Student: What is the target, and where does the binder sit on it?

Tutor: The target is a bacterial taurine--pyruvate aminotransferase, possibly just one domain of it. The site is mostly helical, with hydrophobic side chains lying among acidic residues and arginines.

Student: The target sequence is: MACAVALANIQIIQSQNLVGHVHDDVGPYLAEAYALLGEHPLVGAAETCGLMGALLLVQDKAKLTPFDAAVGIGMVCRGHCFANGLIMRAVGNRMIIAPPLVITRRQIDEMVALIRRCLDLTLADVRRNGWDR

The starting binder, a nanobody, is: QVQLVESGGGLVQAGGSLRLSCAASESTSSIDAMGWFRQAPGPEREFVATIMWSGGITYYRNSVKGRFTISRDNAKNTVYLQMNNMKPEDTAVYYCAAGGYFFEVVIGRADYWGQGTQVTVSS

Backbone model:
Amino acid sequence: MACAVALANIQIIQSQNLVGHVHDDVGPYLAEAYALLGEHPLVGAAETCGLMGALLLVQDKAKLTPFDAAVGIGMVCRGHCFANGLIMRAVGNRMIIAPPLVITRRQIDEMVALIRRCLDLTLADVRRNGWDR
Amino acid sequence: QVQLVESGGGLVQAGGSLRLSCAASESTSSIDAMGWFRQAPGPEREFVATIMWSGGITYYRNSVKGRFTISRDNAKNTVYLQMNNMKPEDTAVYYCAAGGYFFEVVIGRADYWGQGTQVTVSS
């Protein structure tokens, strides 16, 4: 059972040229789009590897001051993402996304724009609740 | 062959307003983002603002955010840049740009470019 599933997955990757798709097209495109998120006030770091993206959310961007763990800032941001149709993993103050290998540039446009909107909503929560102090 | 035609440039006093227009000669599936770049005297063309044709998502250069507004009229294949509270540093040739992908237009890798319209802000 497991060997047959693994072989089918390898055949799909090869037949659709998914390594080339990620390496030569959508991976570089995502990296450029994701880097722009690093300009957001909440974002201390924006990093990608292939199609995996991570954002570090910070209380003070100049000093890279972390939020108090009791705030659960990653879960606050994830809640906004979920409400807007985007599923992300929150690990402490980090937001992690791993879109499917078949993602298109247009879907990356929509995804990154939604992430930016969710960061804005999270920032509004931070200010309303005084979490930036 | 898509042509972009800018209009609305001119001379304005500091603190004043101008509205730029850019009309695309035809509707095509190869355009899903339109925006504006500007070039002051010197080598660098800098990003100003971009709008996604579908959904109306916008992105602005930080120095113009809150002063400039990009908008679209899809029926006319036209994008507008409303420029308020203008400053002498806004003086430049403004170029319309268009392409199929939003963030490619944002970073200046657009497929189509206009010929530019001069905007001059006097103190």

How do they meet?

Tutor: Every structure and binding effect here is a computed prediction, and none is an experimental measurement. Numbering is sequential along each chain and follows no antibody scheme. In the binder's CDR3 loop, F103 lies against target Y29, A33, L36, D109 and V112, while CDR2 adds contacts through M52, I57 and Y59. Binder D32, E104 and R109 form salt bridges with target R106, R105 and E32, respectively.

Student: Is F103R a favourable swap for binding?

Tutor: No, it is predicted to be strongly unfavourable. The phenylalanine covers a largely nonpolar patch, and its backbone hydrogen bonds to target Y29. With arginine, the binder has no reliable placement, plausibly because a charged group is costly to bury there.

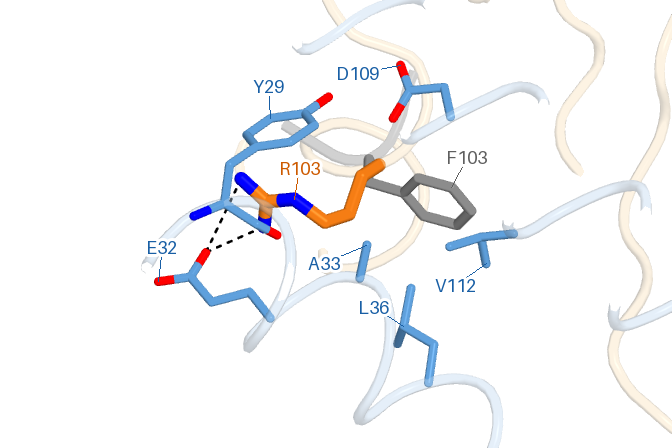
Binder swap F103R, with the old side chain gray, the new one orange, and target Y29, E32, A33, L36, D109 and V112 blue. The close-ups each come from a single predicted structure, whose polar contacts are dashed; a bond that most other predictions lack is treated as absent in the text.

Student: Would you label R109F, also in CDR3, a gain, a loss or neutral?

Tutor: A large predicted loss. Binder R109 pairs with target E32, and phenylalanine has no charge to offer that carboxylate. No dependable binding arrangement emerges, which suggests that the salt bridge helps hold the loop on the target.

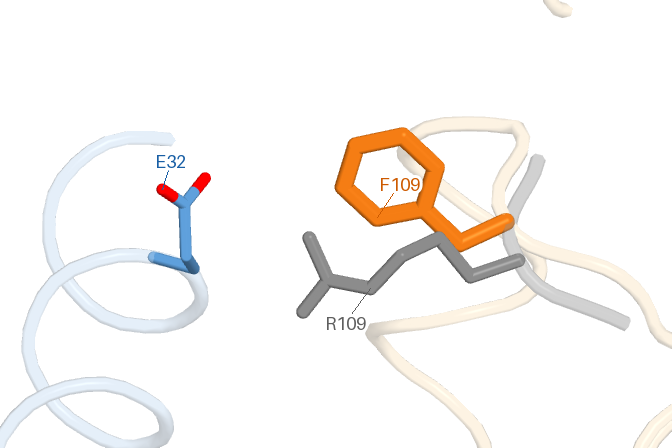
Binder swap R109F beside target E32.

Student: How does Y59I/F102R change binding?

Tutor: It is expected to erode binding severely. In the starting design, binder Y59 rests on target L36 and R116 and hydrogen bonds to E39, while binder F102 touches target D109 and bonds to it through the backbone. The variant's position is too uncertain to give new contacts, and the blame cannot be divided between the swaps.

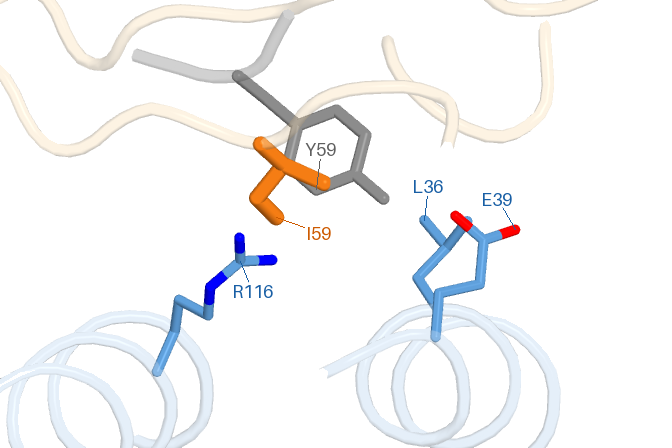
Binder swap Y59I with target L36, E39 and R116.

Student: Is S29T/E104R, in CDR1 and CDR3, favourable?

Tutor: No, the prediction is unfavourable, with no settled pose. Binder S29 has no lasting target contact, whereas E104 leans on target Y29 and pairs with R105. Putting an arginine opposite another arginine is the likelier problem, though this design does not isolate it.

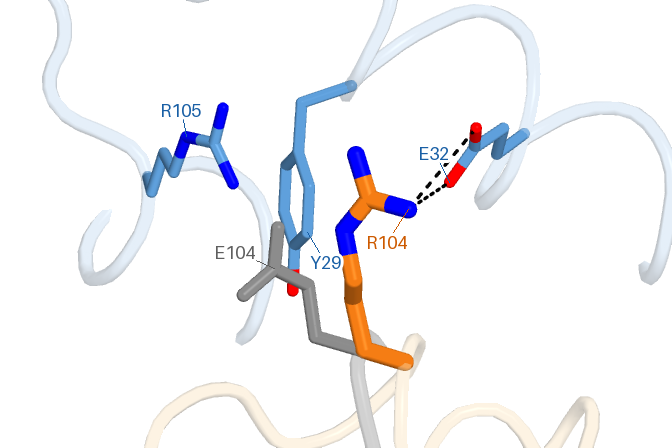
Binder swap E104R with target Y29, E32 and R105.

Student: Is G100R/I107R, both in CDR3, a gain, a loss or neutral?

Tutor: Neutral, as modelled. Binder G100 only grazes target R106, and its replacement finds no steady partner. Binder I107 just brushes target E32, while R107 hydrogen bonds to that residue's backbone and lies against target L36. These new contacts bring no clear net benefit, so neither swap is kept.

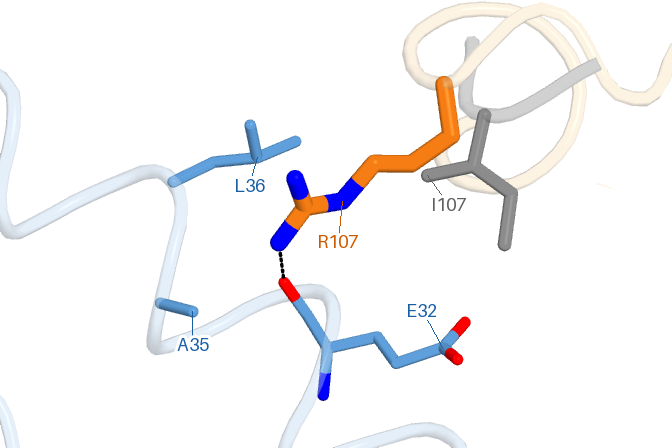
Binder swap I107R with target E32, A35 and L36.

Student: What does Y101H do to binding?

Tutor: It leaves predicted binding about as it is. This CDR3 tyrosine contacts target Y29, R105 and R106, and histidine retains Y29 and R105. A smaller ring seems to do much the same job, but the starting design remains the best design so far.

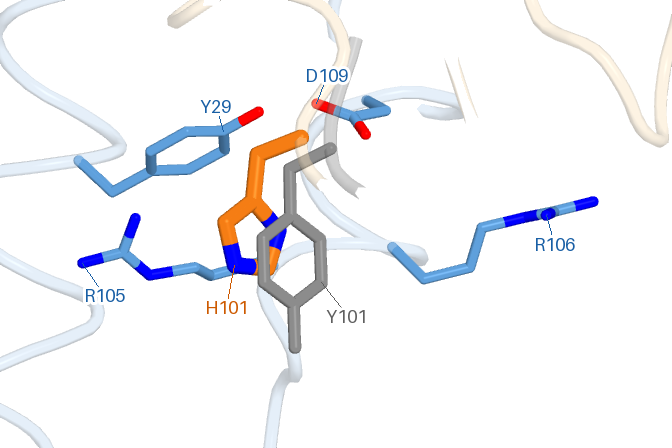
Binder swap Y101H with target Y29, R105, R106 and D109.

Student: Could you say whether Y59Q/F102Y/R109K is favourable?

Tutor: It is computed to be very unfavourable. The original residues reach target L36, E39 and R116 from position 59, D109 from position 102, and E32 from position 109. Tyrosine preserves a ring and lysine a charge, yet the binder cannot be placed with confidence, so the contacts do not reveal which swap does the damage.

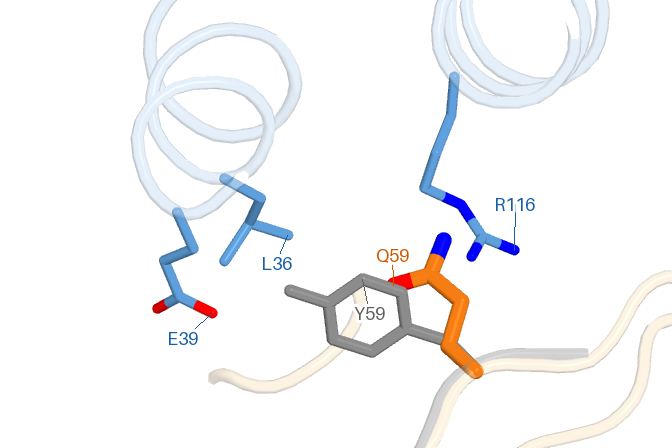
Binder swap Y59Q, laid onto the earlier design's pose, with target L36, E39 and R116.

Student: How would you label Y59E alone?

Tutor: As a predicted loss, again without a trustworthy pose. Glutamate might seem a partner for target R116, but it removes the ring that lies on that residue and L36. It also puts a negative charge where tyrosine hydrogen bonds to target E39. Either could account for the result.

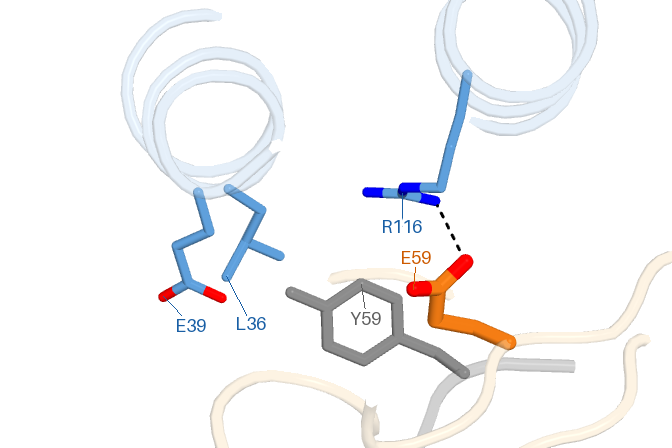
Binder swap Y59E with target L36, E39 and R116.

Student: How does I107D change binding?

Tutor: It erodes predicted binding. The isoleucine sits at the fringe of target E32, and the aspartate variant has no well-defined placement. Repulsion between the carboxylates is a reasonable inference: even a position with little contact can be sensitive to nearby charge.

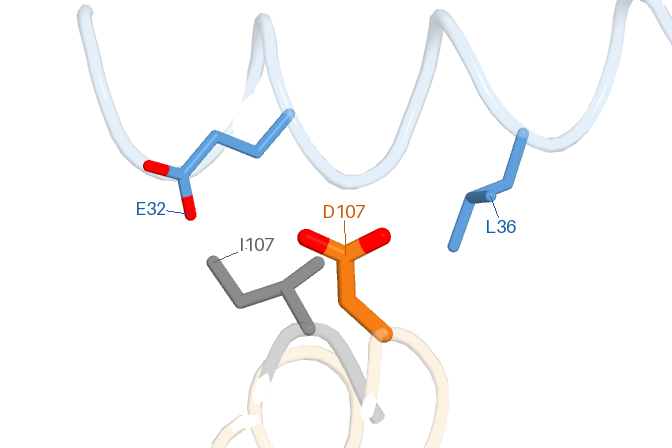
Binder swap I107D with target E32 and L36.

Student: Is I57L/Y59Q/E104M a favourable combination?

Tutor: No, it is modelled as far worse, and its pose is unresolved. Binder I57 originally touches target A113, and leucine is a modest chemical change. The other swaps remove the ring at position 59 and the charge that pairs with target R105. They look more suspect, but none is separated here.

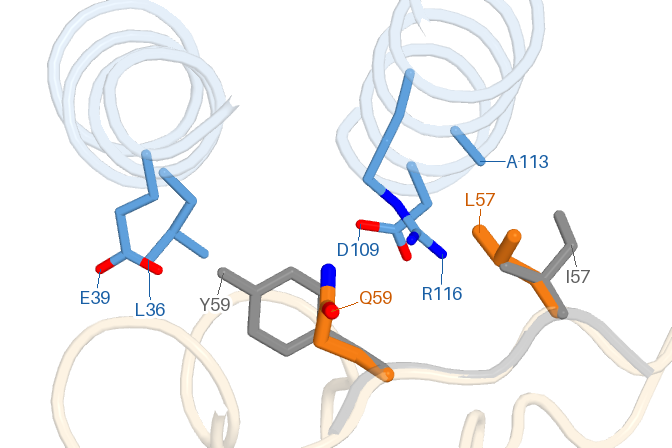
Binder swaps Y59Q and I57L, laid onto the earlier design's pose, with target L36, E39, D109, A113 and R116.

Student: Is I57E, in CDR2, a gain, a loss or neutral?

Tutor: A predicted gain. Glutamate keeps the contact with target A113 and adds salt bridges to R116 and R117, so it probably helps by complementing this basic stretch of helix. A close approach of like charges, binder K65 and target R116, also disappears. This becomes the best design so far.

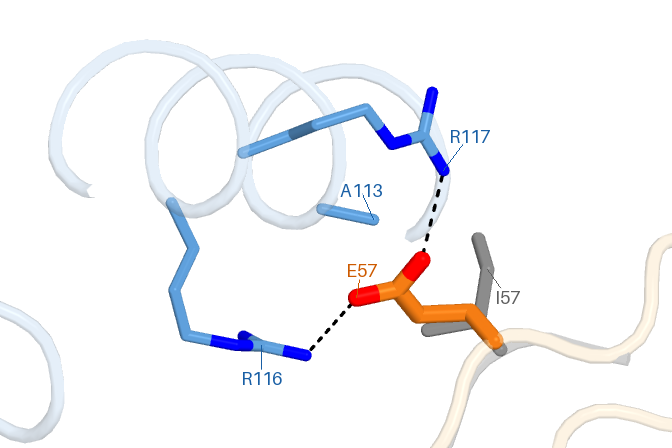
Binder swap I57E with target A113, R116 and R117.

Student: On that background, how does M52I/F103Y affect binding?

Tutor: It sharply erodes binding in the prediction, leaving no credible pose. Binder M52 had rested on target D109, and F103 on the patch around target A33 and L36. Tyrosine's hydroxyl may suit that patch poorly, or branched isoleucine may fit worse than flexible methionine. Both swaps are dropped.

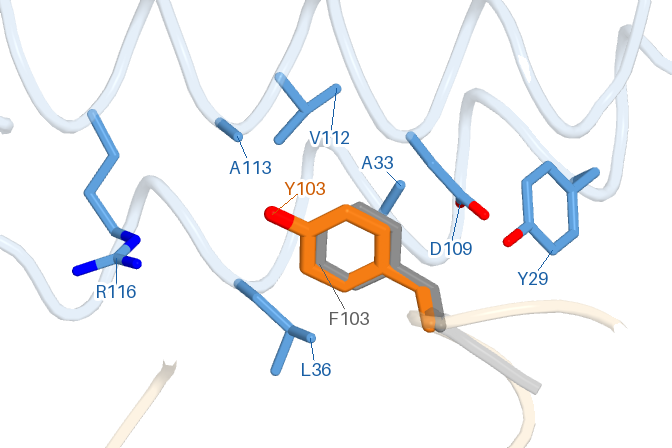
Binder swap F103Y with target Y29, A33, L36, D109 and V112.

Student: Is adding I107L to the I57E design favourable?

Tutor: Yes, it is predicted to be favourable. Where isoleucine hardly reaches target E32, leucine settles against both E32 and L36. Moving the branch farther along the side chain appears to improve the fit. Binder E57 loses its salt bridge to target R116, yet I57E/I107L is now the best design so far.

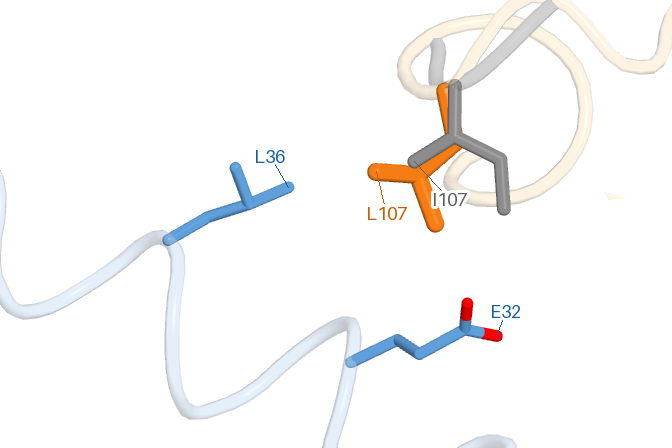
Binder swap I107L with target E32 and L36.

Student: What label does G100F/F103I get?

Tutor: Gain, by the computation. Binder F100 makes a backbone hydrogen bond to target R106, which glycine only skimmed, and binder S30 gains one too. Compared with phenylalanine, I103 stops packing against target D109 and V112, keeps Y29, A33 and L36, and adds E32. Its backbone now bonds to target D109 as well as Y29. The loop may be seating differently, though neither swap can take sole credit. Both are carried forward.

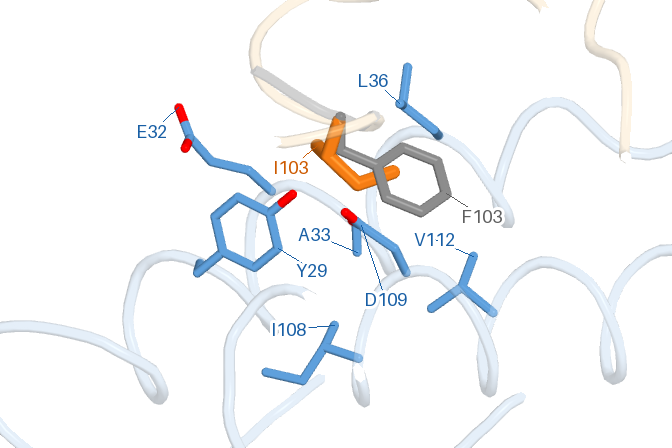
Binder swap F103I with target Y29, E32, A33, L36, D109 and V112.

Student: How does E57L/F102L/I103V change binding?

Tutor: It is expected to boost binding. Binder L57 gives up the salt bridge to target R117 and spreads across E110, A113 and L114. Binder L102 holds target D109 as phenylalanine did. Binder V103 keeps its backbone bonds, while its packing narrows to target Y29 and A33.

Elsewhere, binder S54 gains a hydrogen bond to target R106, and binder Y60 and N62 bond to target R116. The bonds from binder S30 and F100 to target R106 go, as does that from binder Y59 to target E39. The benefit may come from this wider rearrangement and cannot be assigned to one swap. All three join the best design so far.

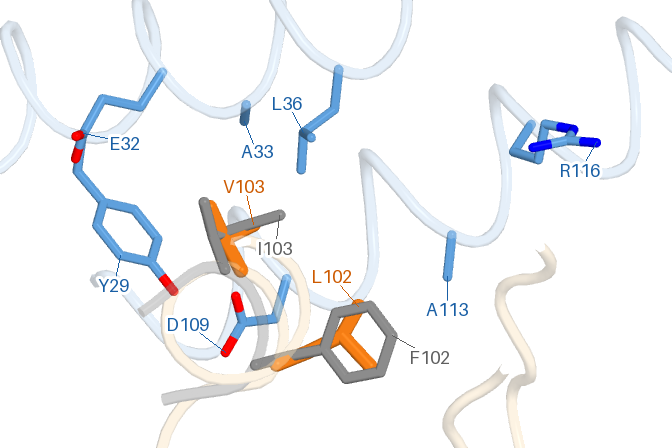
Binder swaps I103V and F102L with target Y29, E32, A33, L36, D109, A113 and R116.

Student: Is L102S favourable?

Tutor: No, it is predicted to be unfavourable. Serine keeps both the backbone bond and the contact with target D109, so the local contacts do not explain it. Farther away, binder D32 loses its salt bridge to target R106 and comes near the like-charged target D109. Binder S54 loses target R106 and binder L57 loses target E110, although binder S30 and F100 regain their backbone bonds. A larger nonpolar side chain may help position the whole interface, and leucine stays.

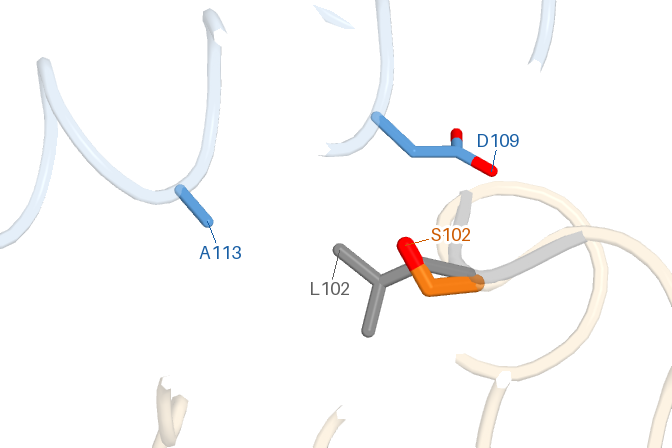
Binder swap L102S with target D109 and A113.

Student: Which design is best overall?

Tutor: The one carrying I57L/G100F/F102L/F103V/I107L relative to the start. It is predicted to bind far better, with a confidently modelled interface. Its sequence is: QVQLVESGGGLVQAGGSLRLSCAASESTSSIDAMGWFRQAPGPEREFVATIMWSGGLTYYRNSVKGRFTISRDNAKNTVYLQMNNMKPEDTAVYYCAAGFYLVEVVLGRADYWGQGTQVTVSS

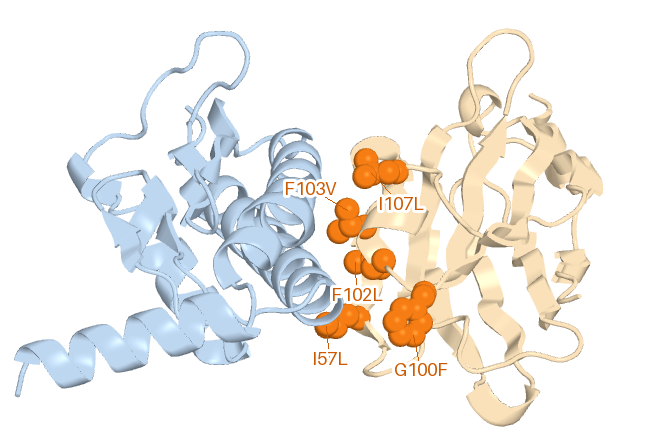
The whole final complex, with the target pale blue, the binder pale orange and the side chains that differ from the start as orange spheres.

Student: What does this target want from a binder?

Tutor: The predictions favour a nonpolar stretch of CDR3 flanked by matched charges. Binder L102 and V103 make backbone bonds to target D109, V103 covers target Y29 and A33, and L107 meets target E32 and L36. Positions 102 and 103 need not be aromatic, although their smaller hydrophobic residues, like F100, succeed in combinations that leave individual contributions unknown. Position 101 accepts tyrosine or histidine.

In CDR2, they favour keeping Y59 against target R116, since every design replacing it fares worse. Position 57 can use glutamate to reach the target's arginines or, in the best combination, leucine to cover target A113 and L114. Binder D32, E104 and R109 retain their salt bridges to target R106, R105 and E32.

The predictions argue against breaking those charge pairs, placing arginine at position 103, putting aspartate at position 107 near target E32, or shrinking position 102 to serine.